# Fitting a nanobody to a DUF3892 protein

A methionine stands out from a glutamate-rich helix in the target, a DUF3892 domain-containing protein from Pasteurellaceae. Beside it lie strands and loops dotted with aspartates. The binder is a 118-residue nanobody.

Target sequence: MRTVKQLIREAMMEEEMNKPDIYIYKVKYDDNNAIARLKVKFTKPSLSKEFDLSRDLIVSMLNTGKLSIKTRIYKNGKWIDGDDVSLYGDKFITTDGNGKKTDNLGNLPKF

Starting nanobody: EVQLVESGGGVVQPGGSLRLSCAASGFNFNNYRMAWYRQAAGIERELIASIKGPNRLAYVDSVKGRFTISRDNSENTMYLQMNSLRAEDTGLYYCARRSSSPYKGDYWGQGTLVTVSS

Residues are numbered sequentially along each chain, not by an antibody scheme. All structures and outcomes here are computed predictions, plausible but never checked by measurement. Each mutant is made from the current lead, initially the starting nanobody, and compared with it.

## S50R and Y59A

With S50R and Y59A, is binding tightened or loosened? Greatly loosened, by the look of the prediction. In CDR2, S50 hydrogen-bonds to target E14 and rests against E14 and M17, while binder Y59 only grazes target M13. The mutant has no reliable pose, so its contacts cannot apportion the blame. Neither swap is kept.

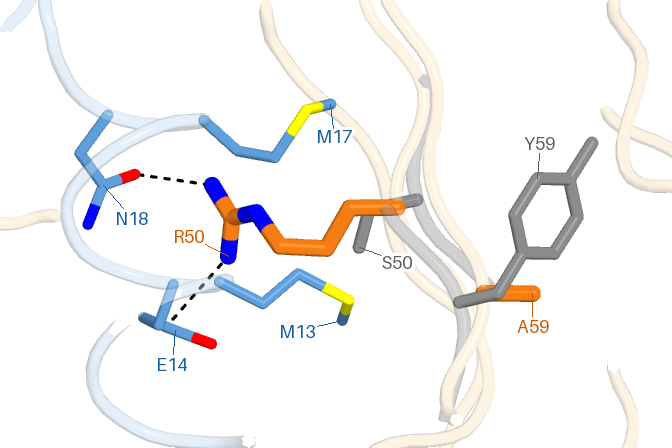
S50R and Y59A near target M13, E14, M17 and N18, with old side chains gray, new ones orange and target residues blue. In every panel, a dashed line is a polar contact in that particular model; the text follows the consensus of the predictions, so the two can differ.

## K104R

Assuming the K104R mutant were built, would it beat the current lead? Probably not; it is predicted to fall short. K104, in CDR3, forms a salt bridge with target D83. Arginine preserves the charge, yet this mutant cannot be placed with confidence, which suggests that the shape of the charged tip also matters. Lysine stays.

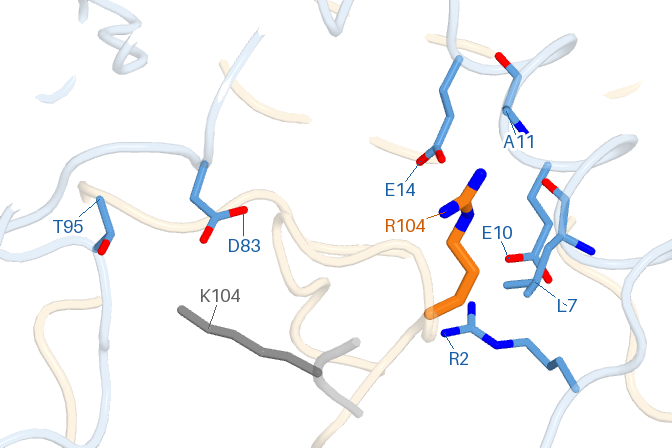
K104R laid onto the earlier pose, with target residues including E14, D83 and T95.

## N30K

Is N30K worth making? Probably, yes. A gain in binding is predicted. In CDR1, N30 only brushes target N63 and G65. The longer lysine settles against both and forms a salt bridge with target D90, while binder N28 gains a hydrogen bond to the backbone of target L87. Reach and complementary charge probably explain the gain. This mutant becomes the current lead.

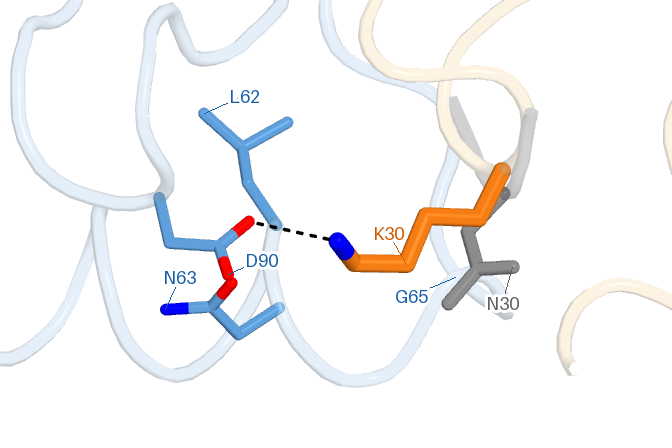
N30K beside target L62, N63, G65 and D90.

## K52S and S100N

Can K52S with S100N be ordered without fear of losing binding? No, binding is expected to drop sharply. K52, in CDR2, lies against target S68 and pairs with the charge of target D84. S100, in CDR3, sits against that same aspartate and hydrogen-bonds to its backbone. No dependable pose emerges for the mutant. Disturbing both partners of D84 may be the problem, but neither swap is isolated, and both are dropped.

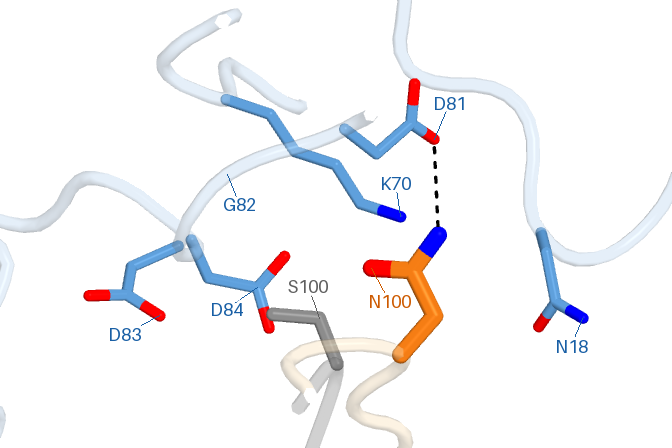
S100N among target N18, K70, D81 and D84.

## R33I

Assume R33I is introduced. Is binding predicted to drop? Yes, steeply. R33, in CDR1, engages the target helix through a salt bridge to E14, packing against M17 and a hydrogen bond to N18. Isoleucine might suit the methionine but cannot supply either polar interaction, a likely reason the mutant finds no convincing pose. R33 stays.

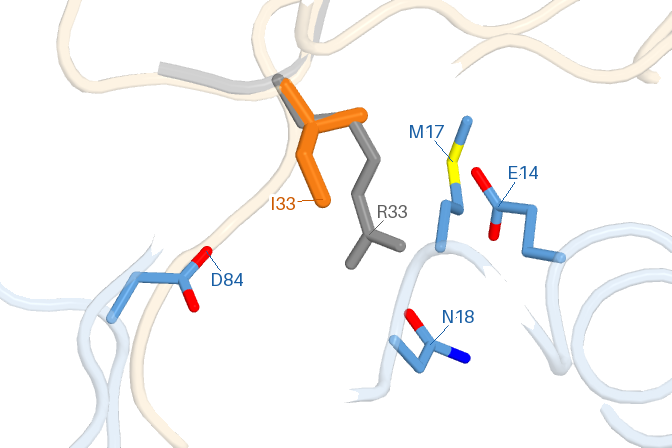
R33I laid onto the earlier pose, near target E14, M17, N18 and D84.

## R33S

Does R33S tighten binding or loosen it? It loosens it greatly, according to the prediction, and the pose is again uncertain. Serine can hydrogen-bond, but it is uncharged and probably too short to span target E14, M17 and N18 as arginine does. Polarity alone seems insufficient, and the current lead stands.

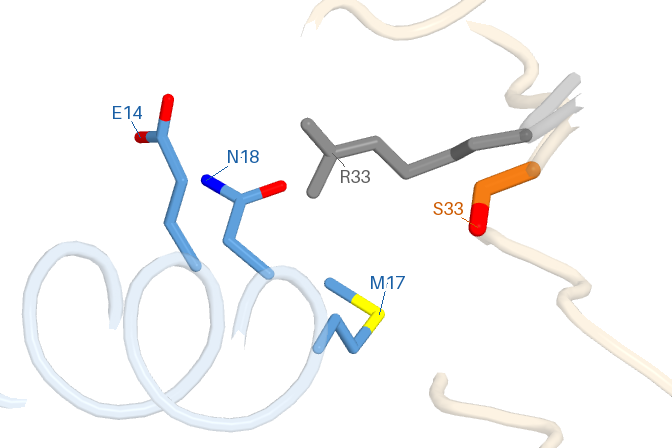
R33S facing target E14, M17 and N18.

## A58R and S100L

Would a mutant carrying A58R and S100L outdo the current lead? Probably not; its predicted binding falls far short. A58, in CDR2, nestles against target M13, and binder S100 hydrogen-bonds to the backbone of target D84. Both swaps put bulk where a small residue meets the target, and leucine also removes a hydroxyl. Crowding is plausible, though there is no trustworthy pose to locate it. Both are set aside.

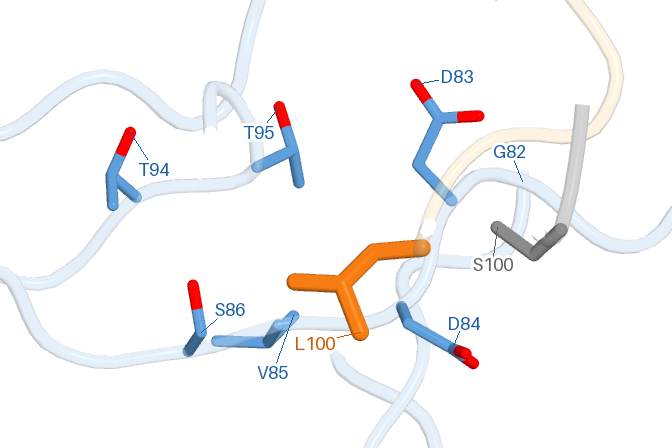
S100L laid onto the earlier pose, near target D83, D84, V85 and S86.

## F27A and N31Q

What about F27A with N31Q: worth it? Probably not; binding is predicted to fall a long way. Both lie in CDR1. F27 merely skims target G97, whereas N31 hydrogen-bonds to the backbone of target L62 and L87 and leans on S86. Glutamine carries the same amide one carbon farther out, which could spoil that geometry. With no settled pose, losing the phenylalanine ring remains a possible cause too. Neither swap is retained.

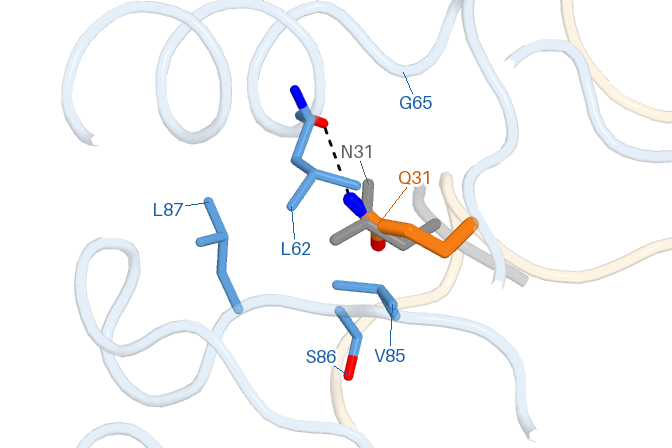
N31Q beside target L62, S86 and L87.

## Y32Q

Can Y32Q be ordered without risk to binding? No, a drop is predicted. Y32, in CDR1, both lies against target S86 and hydrogen-bonds to it. Glutamine makes only glancing contact with target D84 and S86, and binder N28 loses its hydrogen bond to target D90. The rigid ring probably provides a packing surface and positions the hydroxyl in a way a flexible amide cannot copy. Tyrosine stays.

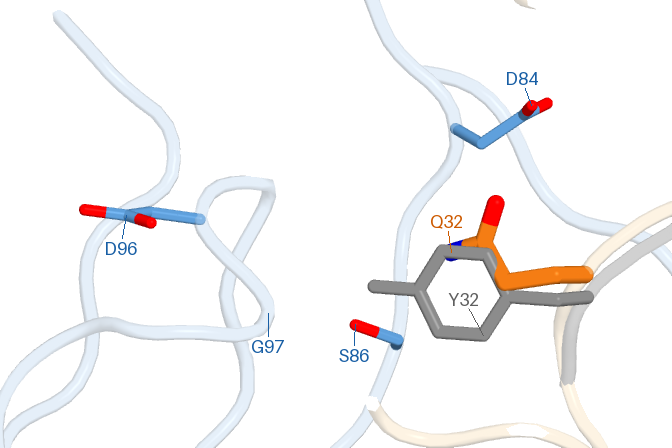
Y32Q near target D84, S86, D96 and G97.

## S50R

Suppose S50R is introduced alone. Is binding predicted to drop? Yes, it is. Arginine replaces serine's hydrogen bond to target E14 with a salt bridge and still touches M17. However, binder R33 shifts, giving up its packing on target M17 and its hydrogen bond to N18. It now rests against N18 and pairs with target D84, but comes close to the positive target K70. The new salt bridge apparently does not repay this disturbance, so serine stays.

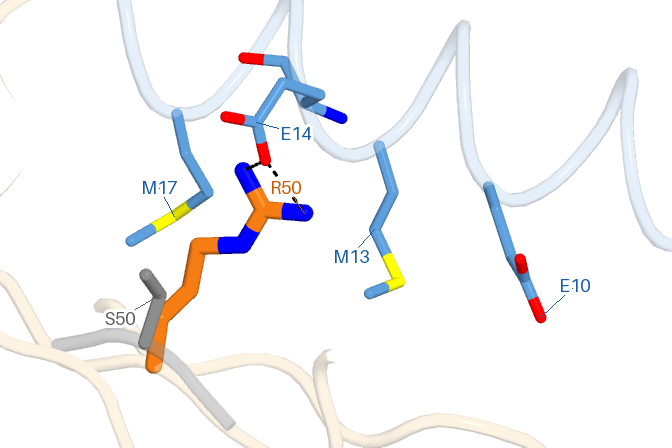
S50R against target E10, M13, E14 and M17.

## K30Y and R97T

With K30Y and R97T, is binding tighter or looser? Looser, as modelled. Tyrosine gives up lysine's salt bridge to target D90 and its packing on N63 and G65, scarcely reaching L87 and D90. In CDR3, threonine loses the arginine's hydrogen bond to the backbone of target G97. Binder N28 and Y32 also lose hydrogen bonds, and new contacts from binder R33, R56 and R98 seem not to compensate. Either swap could be responsible, and neither is kept.

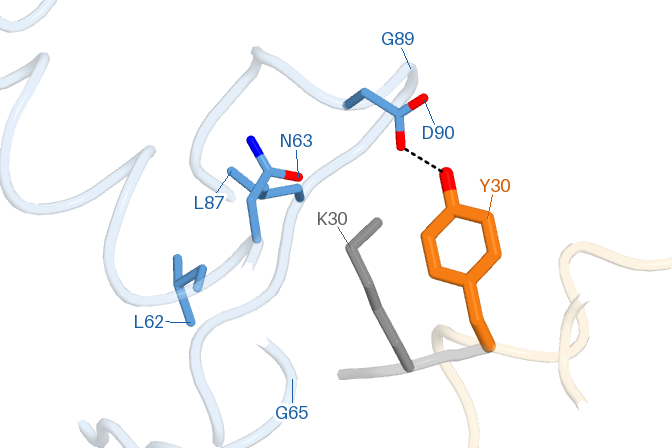
K30Y near target N63, G65, L87 and D90.

## N31W

If the N31W mutant were built, would it beat the current lead? Probably not; it is expected to bind far more weakly. No credible pose is found. The large indole probably cannot fit where asparagine bonds to the backbone of target L62 and L87. The earlier mutant containing N31Q is consistent with such a size limit. N31 stays.

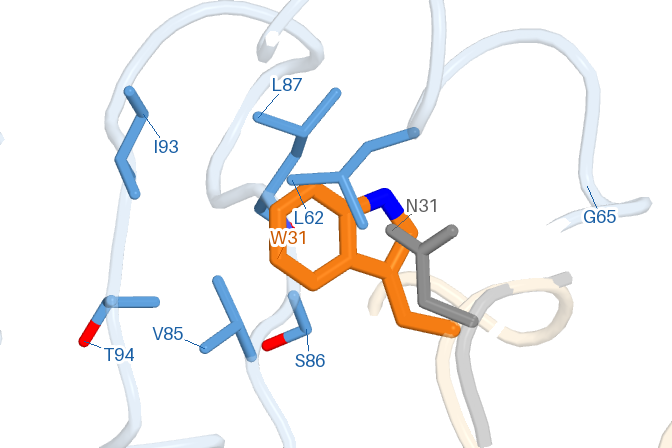
N31W laid onto the earlier pose, among target L62, V85, S86, L87 and I93.

## L57T and K104R

Is pairing L57T with K104R worthwhile? Probably not; binding is predicted to fall. In CDR2, L57 has only a faint contact with target M17, and threonine makes no lasting one. R104 keeps the salt bridge to target D83 but lacks lysine's packing there and its hydrogen bond to the backbone of target T95. Binder R33 also slips off target M17. Since K104R alone fares worse too, it is the likelier cause. The current lead is unchanged.

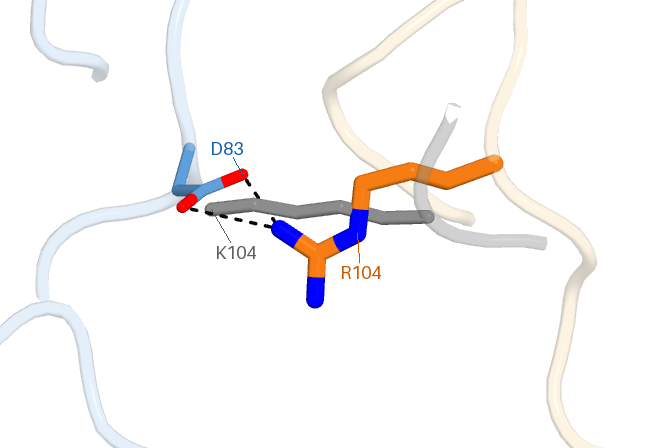
K104R beside target D83, with the old binder laid onto the new pose.

## F27Y

Can F27Y be ordered without worrying about binding? Yes, binding is expected to hold about steady. Either ring only grazes target G97, so the added hydroxyl seems to find nothing useful to do. With no clear gain, the current lead keeps F27.

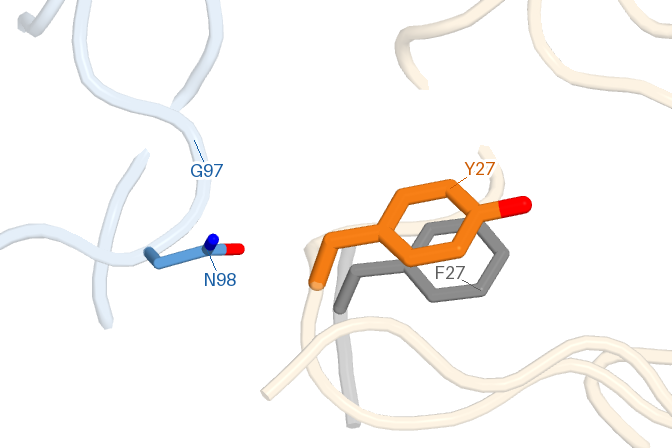
F27Y near target G97 and N98.

## D106G

Assume D106G is made. Is binding predicted to drop? Yes, by a wide margin. D106, in CDR3, forms a salt bridge with target R2. Glycine removes the charge and may also make the loop more flexible. The mutant's placement is too uncertain to separate these explanations, and D106 is retained.

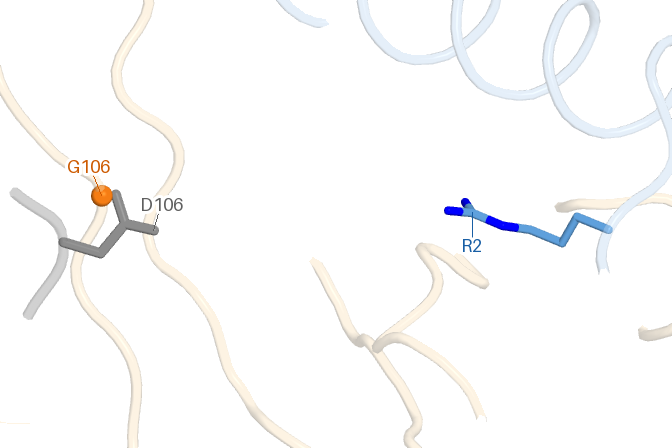
D106G opposite target R2.

## K52F and L57T

With K52F and L57T, is binding tightened or loosened? Greatly tightened, going by the prediction. Binder position 52 surrenders its salt bridge to target D84, but the phenylalanine lies across target G65, K66, L67 and S68, of which lysine packs against only S68. A flat ring probably covers this junction of loop and strand better than a narrow chain does.

Elsewhere, binder R33 gains a hydrogen bond to the backbone of target M17, and binder S100 now touches and hydrogen-bonds to target D81, although binder N28 loses its bond to target D90. T57, like leucine, hardly meets target M17. The contacts point toward K52F, but no mutant tests it alone. Both swaps pass into the current lead.

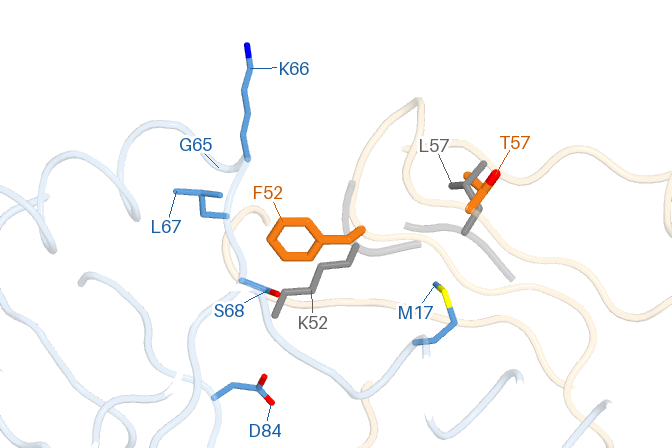
K52F and L57T with target M17, G65, K66, L67, S68 and D84.

## S100P

Would an S100P mutant beat the current lead? Probably not; its computed binding falls far short. S100 now hydrogen-bonds to target K70 and D81 and sits against N18 and D81. Proline has neither a hydroxyl nor a backbone NH, and only brushes target N18 and D84. Farther away, binder R56, V60 and D61 lose contacts with target K66, E10 and R9, respectively, suggesting that the altered loop shifts how the nanobody sits. Serine stays.

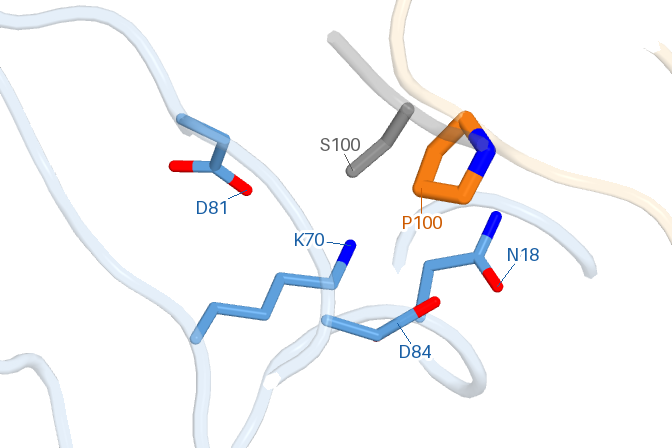
S100P among target N18, K70, D81 and D84.

## The design with N30K, K52F and L57T

The best design overall carries N30K, K52F and L57T. It is predicted to bind far better than the start, and its interface is modelled with confidence.

Final sequence: EVQLVESGGGVVQPGGSLRLSCAASGFNFKNYRMAWYRQAAGIERELIASIFGPNRTAYVDSVKGRFTISRDNSENTMYLQMNSLRAEDTGLYYCARRSSSPYKGDYWGQGTLVTVSS

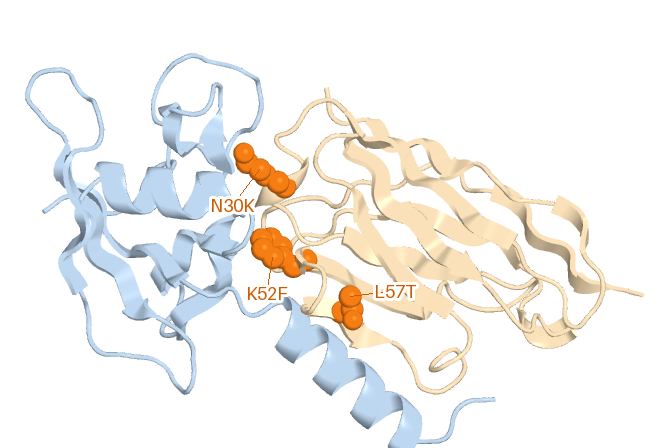
The whole final complex, with the target pale blue, the binder pale orange and the side chains changed by N30K, K52F and L57T as orange spheres.

## What this target wants from a binder

In CDR1, the predictions favor lysine at 30 to reach target N63 and G65, a compact asparagine at 31 for the backbone of target L62 and L87, tyrosine at 32 against target S86, and a long, hydrogen-bonding arginine at 33 along target M17 and N18.

In CDR2, they favor small residues facing the target helix, serine at 50 and, less certainly, alanine at 58. They also favor an aromatic ring at 52 over target G65 to S68, tested only alongside T57.

In CDR3, they favor a small, polar serine at 100 for target K70 and D81, and lysine over arginine at 104 beside target D83. D106 also looks worth keeping, although its salt bridge to target R2, like those made earlier by binder K30, R33 and K104, is absent from the final pose.

The predictions argue against adding bulk at 31 or 50, shortening R33, removing the ring at 32 and putting proline at 100. Even on this acidic surface, they favor close fit and well-placed hydrogen bonds over simply adding positive charge.